The target is a sugar metabolism cluster protein from Halobacteria.

Target sequence: MDDVDVEVIRDRRRDFGDEIVRIRVLRVPESQKFPEGIKYAFHYGRKNGDDPIRRYDNHHGVHERHVGSNTEEIDFPGVETLLRKFITELPDHVSP

Starting nanobody, numbered sequentially along the chain: QVQLVESGGGLVQPGGSLRLSCAASGFTFEDYFMTWVRQAPGKGPEWIADIFIRLPTYRDDSTKGRFTISRDNAKNTLYLQMTSLKPEDTALYYCTASRLLVSESLPQSDYRGPGTQVTVSS

Computed backbone of the complex, before any changes:
Amino acid sequence: MDDVDVEVIRDRRRDFGDEIVRIRVLRVPESQKFPEGIKYAFHYGRKNGDDPIRRYDNHHGVHERHVGSNTEEIDFPGVETLLRKFITELPDHVSP
Amino acid sequence: QVQLVESGGGLVQPGGSLRLSCAASGFTFEDYFMTWVRQAPGKGPEWIADIFIRLPTYRDDSTKGRFTISRDNAKNTLYLQMTSLKPEDTALYYCTASRLLVSESLPQSDYRGPGTQVTVSS
Repeated sequence: MDDVDVEVIRDRRRDFGDEIVRIRVLRVPESQKFPEGIKYAFHYGRKNGDDPIRRYDNHHGVHERHVGSNTEEIDFPGVETLLRKFITELPDHVSP
Repeated sequence: QVQLVESGGGLVQPGGSLRLSCAASGFTFEDYFMTWVRQAPGKGPEWIADIFIRLPTYRDDSTKGRFTISRDNAKNTLYLQMTSLKPEDTALYYCTASRLLVSESLPQSDYRGPGTQVTVSS
């Protein structure tokens, strides 16, 4: 995957106290690792924490959910549906 | 037929307040990132804020604390509450709608309204 073949679709960050939400979606070349041509990370956690409170990504070439130190492979419903699920799961205090 | 129509602009004195609205139709409103952008004559566009579902995801530092983006998904309407207005806020304000995964082969997947003029003058 070359830098010239990667397009940033969304990269958004919102800080609230010592917590952060980051939404990152990249268009990447279709490959065995990224068969949908999309690389994403939806992250909720502490700014300097080691483990996310809740995160979704496909960084390792499989679709994963991270809750604390626990990692689970998930069935991928599509990136837009997954982002909506992530936002819905955020606690009320991170919604302005 | 996709439509974004802004309203609520006008002439206001410095220190005043305005609430802009952007009424949307012709697409599934809640599935889109909604954005307020402003453009003054002779300047490039300036992204003010954006919001997805219920989460504001961007806010420009120059309007920090004075402008608040919100949306009512049941009414398909985006809002910008503006307070403590300054002459430098004078601009055309318009809303945009973007899907998360905009295909470059689909030129109508990113929509923009005609805008509403805000003029802040003593």

All structures and effects on binding described here are a prediction model's estimates, and none has been measured.

## Round 1: P56L and L101N

Applied to this binder, P56L in CDR2 and L101N in CDR3 are together predicted to be neutral for binding. L56 keeps the backbone hydrogen bond to target R14 and leans on that residue instead of target P96. N101 trades packing on target I38 and V79 for a backbone hydrogen bond to target R27. Binder V102 takes over the vacated patch, which may offset small losses elsewhere. The starting design remains the running best.

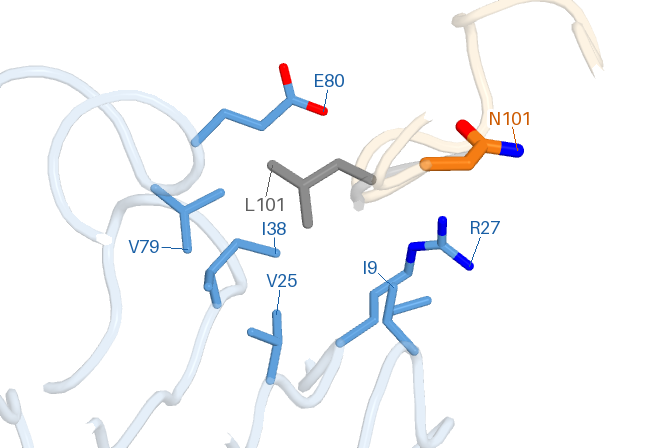
L101N is shown with the old side chain in gray, the new one in orange, and target residues including R27, I38 and V79 in blue. Dashes in these pictures mark polar contacts in a single prediction; only those that persist from model to model count as bonds in the text.

## Round 2: I53L

The I53L replacement in CDR2 enhances predicted affinity for the target. Leucine rests against the same target helix residues, R84 and I87, while neighboring binder R54 gains a salt bridge to target D92. Moving the side chain's branch point may let the loop settle more comfortably. I53L is carried forward.

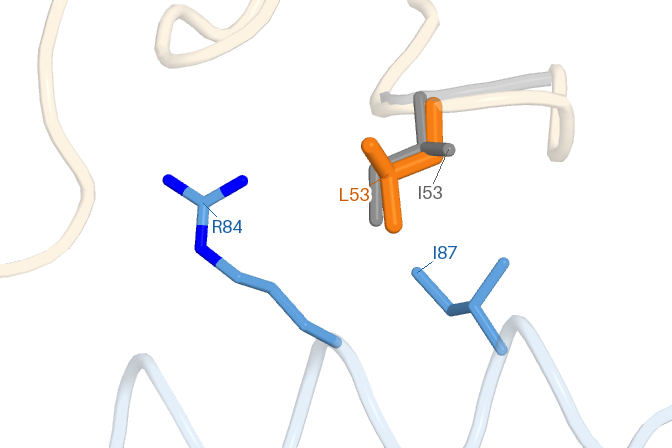
I53L is shown beside target R84 and I87.

## Round 3: D50G

With D50G in CDR2, binding is expected to fall far below that of the running best. The aspartate lies against target R12 and forms a salt bridge with it. Glycine offers neither bulk nor charge, and the variant cannot be placed reliably on the target, which suggests that this pairing is an anchor. D50 stays.

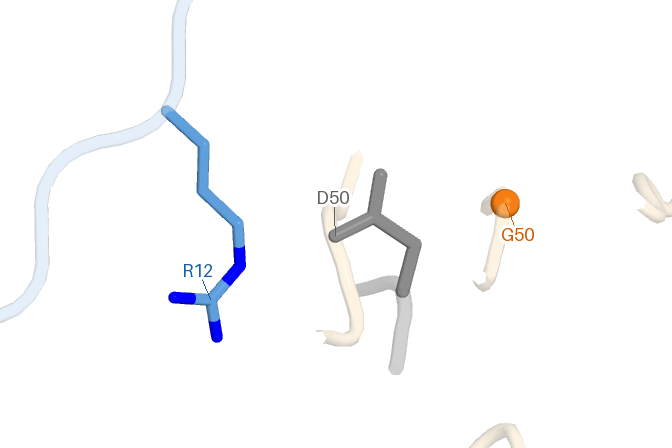
D50G is shown beside target R12.

## Round 4: T57P and L106P

The variant with T57P and L106P is predicted to bind much less strongly. T57 in CDR2 touches target R12, whereas L106 in CDR3 has no lasting contact. With both prolines, no convincing complex emerges. Proline restricts the backbone and could distort either loop, so the cause is unresolved and neither is kept.

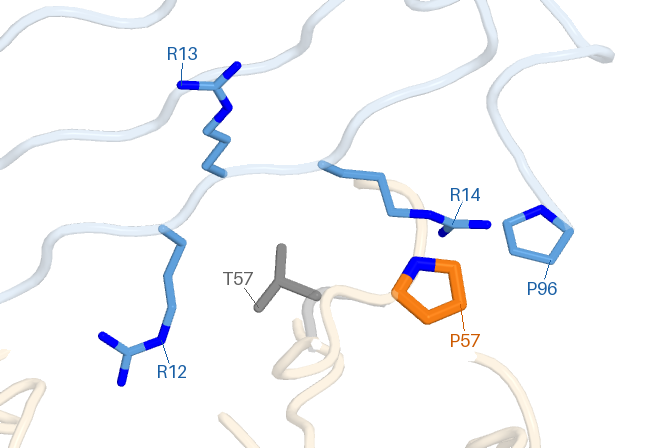
T57P is overlaid on the earlier pose, near target R12, R13 and R14.

## Round 5: F33Q and Y58S

Introducing F33Q and Y58S is expected to lower binding sharply. F33 in CDR1 packs against target R10 and L83, and Y58 in CDR2 against target R14. Aromatic rings offer broad surfaces for arginines to lie on, which these smaller polar residues probably cannot match. The variant's binding position is uncertain, and both replacements are dropped.

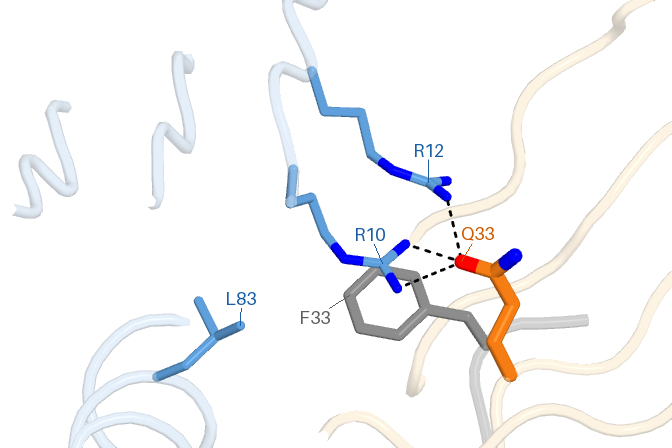
F33Q is shown with target R10, R12 and L83.

## Round 6: R59K

In this binder, R59K in CDR2 is predicted to be neutral. Neither residue holds a steady contact with the target, and the positive charge is conserved. Binder P56 picks up packing against target R14 without evident benefit, so the running best is unchanged.

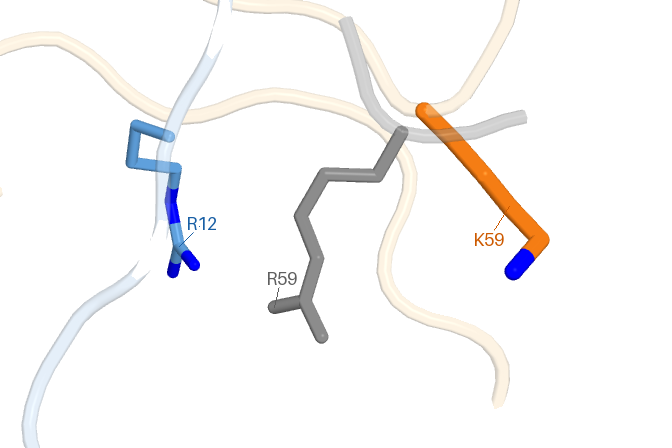
R59K is shown with target R12.

## Round 7: T57R

The T57R replacement greatly reduces predicted affinity. Threonine fits against target R12, in an arginine-rich strand, but the variant finds no dependable docking arrangement. A long, positive side chain probably meets both crowding and repulsion here. As a lone change, it shows that position 57 is sensitive in its own right, and T57 stays.

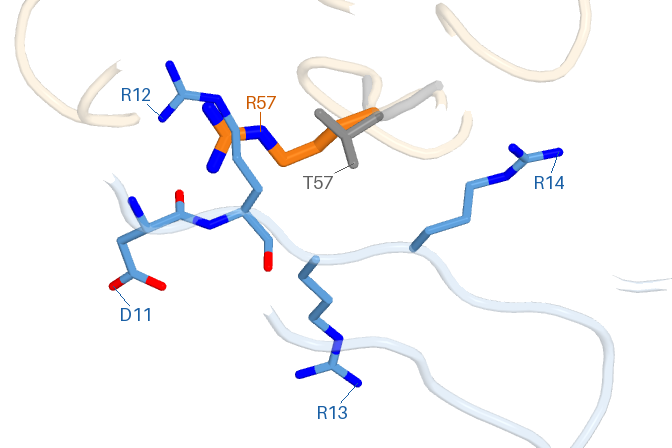
T57R is overlaid on the earlier pose, near target D11, R12, R13 and R14.

## Round 8: S98E

Once S98E is made in CDR3, binding is expected to decrease steeply relative to the running best. Serine hydrogen bonds to target R10. Glutamate could in principle form a salt bridge there, yet no credible complex results. The longer side chain may simply lack room, whatever its charge, and it is not kept.

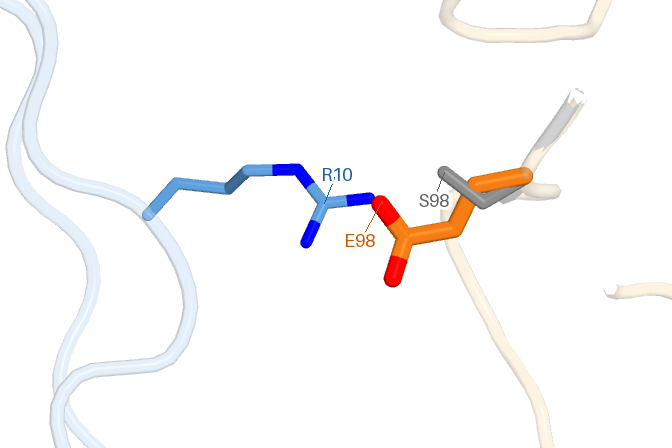
S98E is overlaid on the earlier pose, beside target R10.

## Round 9: D31F and L55Y

The variant with D31F and L55Y is modelled as binding far less strongly. D31 in CDR1 forms a salt bridge with target R84, and L55 in CDR2 sits against target I87. With aromatic rings in both places, the binder has no clear seat on the target. Lost charge pairing, excess bulk or both could be responsible, and the pair is discarded.

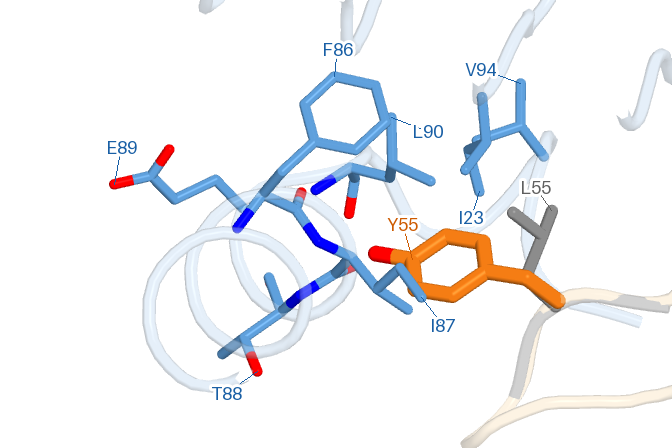
L55Y is overlaid on the earlier pose, near target I23, F86, I87 and L90.

## Round 10: F33Y and L100G

Introducing F33Y and L100G is predicted to lower binding. L100 in CDR3 nestles among target R10, V25, V79, E80 and L83, and glycine gives all of this up. Y33 still meets target R10 but no longer L83, and binder S98 loses its hydrogen bond to R10. The missing leucine is a plausible main cause, although the pair cannot establish that. Neither is kept.

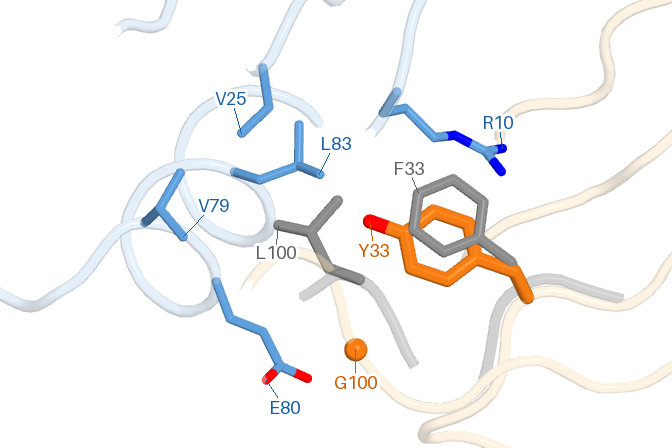
L100G and F33Y are shown with target R10, V25, V79, E80 and L83.

## Round 11: F52Y and L53K

Applied together, F52Y and L53K are predicted to be highly detrimental to binding. Both CDR2 residues cover target R84 and I87, with F52 also reaching L83. The replacements bring a hydroxyl to a largely nonpolar surface and a positive charge near R84, either of which may explain why the variant cannot be docked with confidence. The running best stands.

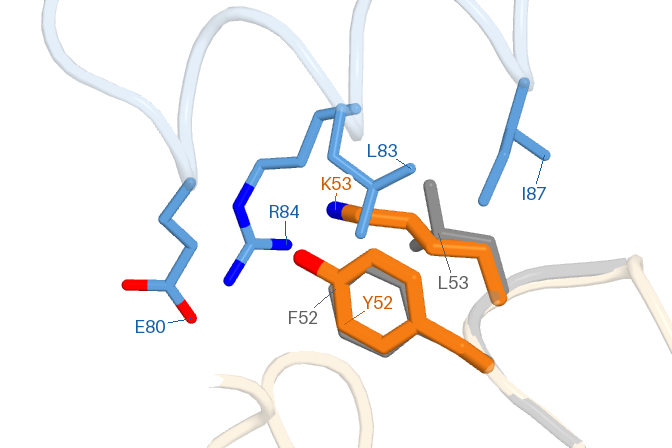
F52Y and L53K are overlaid on the earlier pose, near target L83, R84 and I87.

## Round 12: P56G and E104N

The P56G and E104N replacements together enhance predicted affinity. G56 retains the backbone hydrogen bond to target R14, and position 104 in CDR3 has no stable contact before or after.

The visible change is at binder R54. It gains packing on target L90 and hydrogen bonds to the backbone of P91 and V94, while giving up the target's T88 backbone, the D92 salt bridge and packing on S95. Glycine's flexibility may permit this adjustment, but a contribution from E104N cannot be excluded. Both join I53L in the running best.

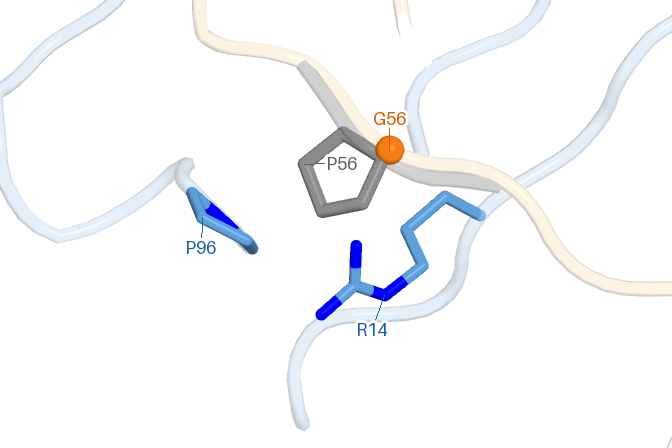
P56G is shown with target R14 and P96.

## Round 13: D31Y and G56Y

With D31Y and G56Y, binding is expected to drop far below that of the running best. Tyrosine cannot reproduce D31's salt bridge to target R84, and it may crowd position 56, whose backbone bonds to target R14. No trustworthy complex is found, and both are dropped. As in round 9, D31 is lost alongside another change, so its importance remains an inference.

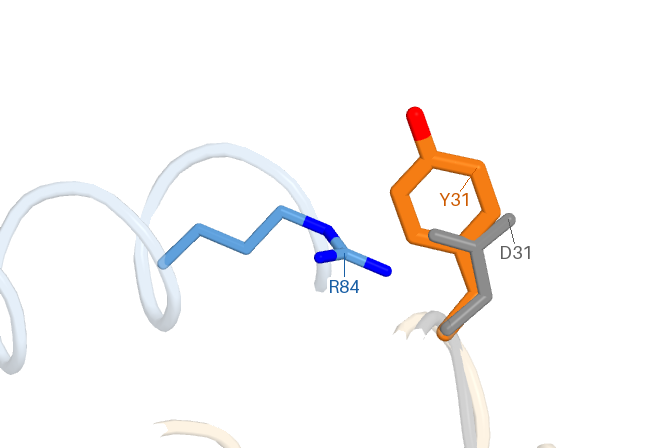
D31Y is overlaid on the earlier pose, beside target R84.

## Round 14: R54F

The R54F variant is predicted to bind much less strongly. In CDR2, R54 hydrogen bonds to the backbone of target I87, L90, P91 and V94, where the helix runs into a loop. Phenylalanine packs on target I87 and T88 but cannot donate such bonds, which probably accounts for much of the loss. Binder L55 also leaves target F16 and I23, and binder K64 comes close to the like-charged target R14. R54 stays.

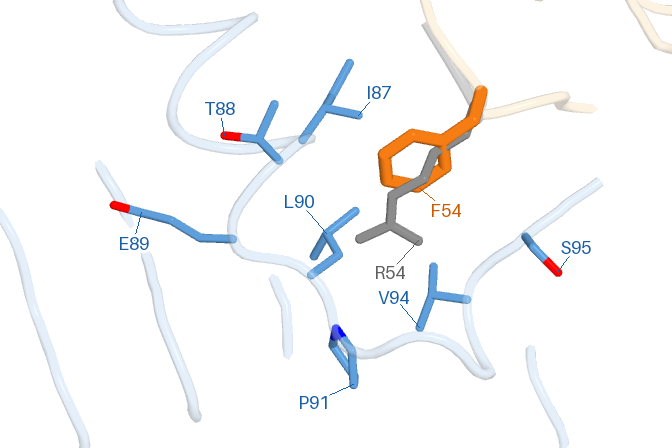
R54F is shown with target I87, T88, L90, P91 and V94.

## Round 15: P107G

Introducing P107G in CDR3 is expected to leave binding intact. Neither residue engages the target consistently. Binder S98 loses its hydrogen bond to target R10, apparently at little cost, and the running best keeps P107.

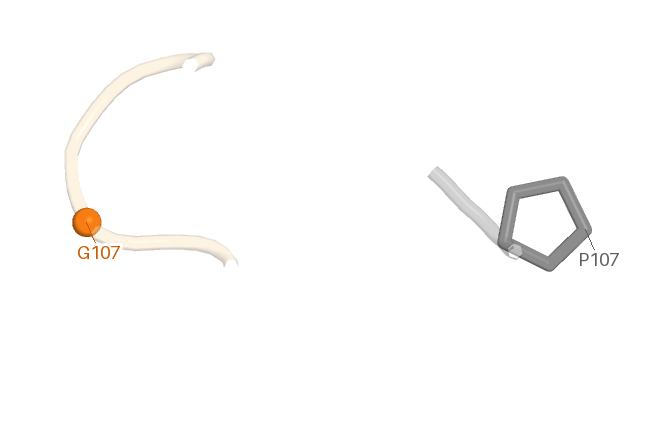
P107G is shown with the old binder overlaid on the new pose and no target residue close enough to draw.

## Round 16: T57D and R99N

In this binder, T57D with R99N is predicted to be very harmful to binding. D57 still lies against target R12 but gains no salt bridge. In CDR3, N99 loses the salt bridge to target E80, though it also removes a like charge near target R84. Binder W47 and F52 lose packing on target R12 and R84 respectively, and binder R54 trades its bond to target V94 for contact with S95. The damage cannot be assigned to either replacement alone, and neither is kept.

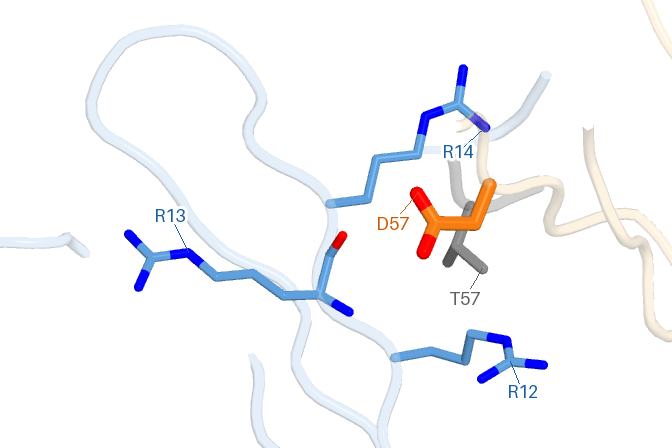
T57D is shown with target R12, R13 and R14.

## Round 17: R54G and N104S

The R54G and N104S replacements severely reduce computed affinity. G54 retains none of arginine's bonds to the target backbone, while position 104 remains unengaged. The binder shifts, and its D50, L55 and Y58 lose packing on target R12, F16 and R14 respectively. Given round 14, the loss of R54 is the likelier cause. The running best is unchanged.

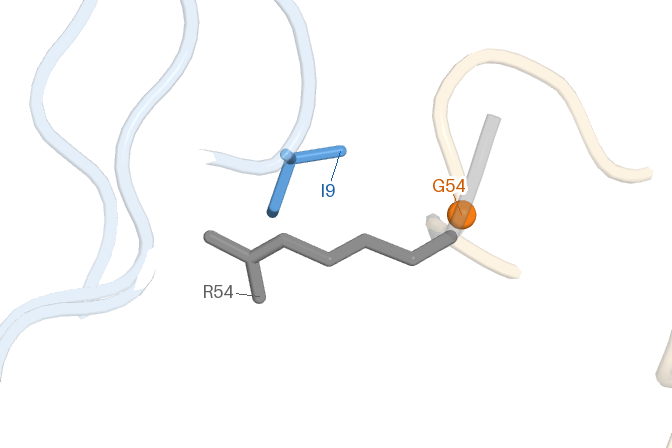
R54G is shown with target I9, with the old binder overlaid on the new pose.

## Round 18: L100D and L101E

Once L100D and L101E are made, binding is expected to decrease greatly relative to the running best. These CDR3 leucines cover a patch that includes target I9, V25, V79 and L83, and the variant has no well-defined bound position. Burying carboxylates on that nonpolar surface, beside target E80, is probably costly. Both leucines stay.

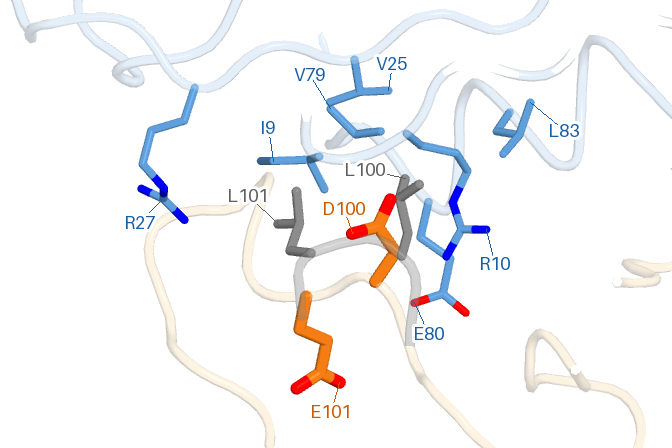
L100D and L101E are shown with target I9, V25, V79, E80 and L83.

## Round 19: S98G

The S98G variant is predicted to bind about as strongly as the running best. Glycine loses the hydrogen bond to target R10, which again seems dispensable. Read beside S98E, this suggests that small size matters more here than the bond does. S98 is retained.

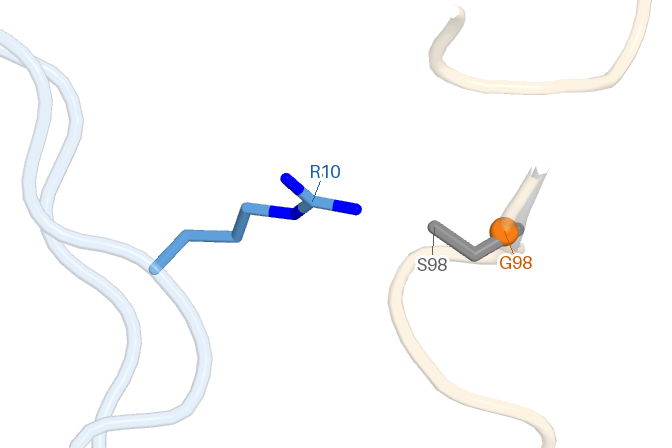
S98G is shown beside target R10.

## The resulting design

The best design overall comes from round 12 and carries I53L, P56G and E104N. It is predicted to be far better than the start, with moderate confidence in the modelled interface.

Final sequence: QVQLVESGGGLVQPGGSLRLSCAASGFTFEDYFMTWVRQAPGKGPEWIADIFLRLGTYRDDSTKGRFTISRDNAKNTLYLQMTSLKPEDTALYYCTASRLLVSNSLPQSDYRGPGTQVTVSS

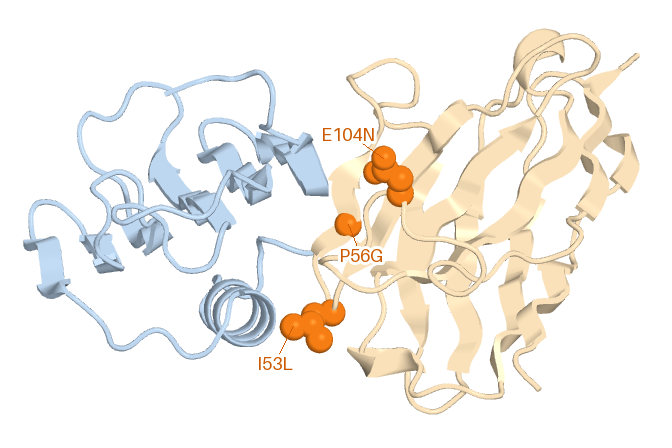
The final complex is shown with the target in pale blue, the binder in pale orange and the side chains that differ from the start as orange spheres.

## What this target wants

Along the target's helix and the adjoining strands, the predictions favor nonpolar side chains. Binder F33, F52 and L53 cover the face bearing target L83, R84 and I87, binder L55 reaches target F16, I23 and I87, and binder L100 and L101 fill the region around target V79. At the helix end, they favor arginine at binder position 54, donating hydrogen bonds to the target backbone.

Against the target's arginine-rich strand, the favored binder has aspartate at 50 to pair with target R10 and R12, packing from W47, T57 and Y58, and a small residue at 98. Binder D31 and R99 supply opposite charges for target R84 and E80, although neither is tested alone. Leucine is preferred to isoleucine at binder position 53, and glycine at 56 is favored in combination with N104.

The predictions argue against removing binder D50 or R54, placing arginine at 57 or placing glutamate at 98. Paired changes also warn against charges on the nonpolar patches and extra aromatic bulk around positions 31, 55 and 56. Predicted gains here come from modest adjustments that keep the main contacting side chains in place.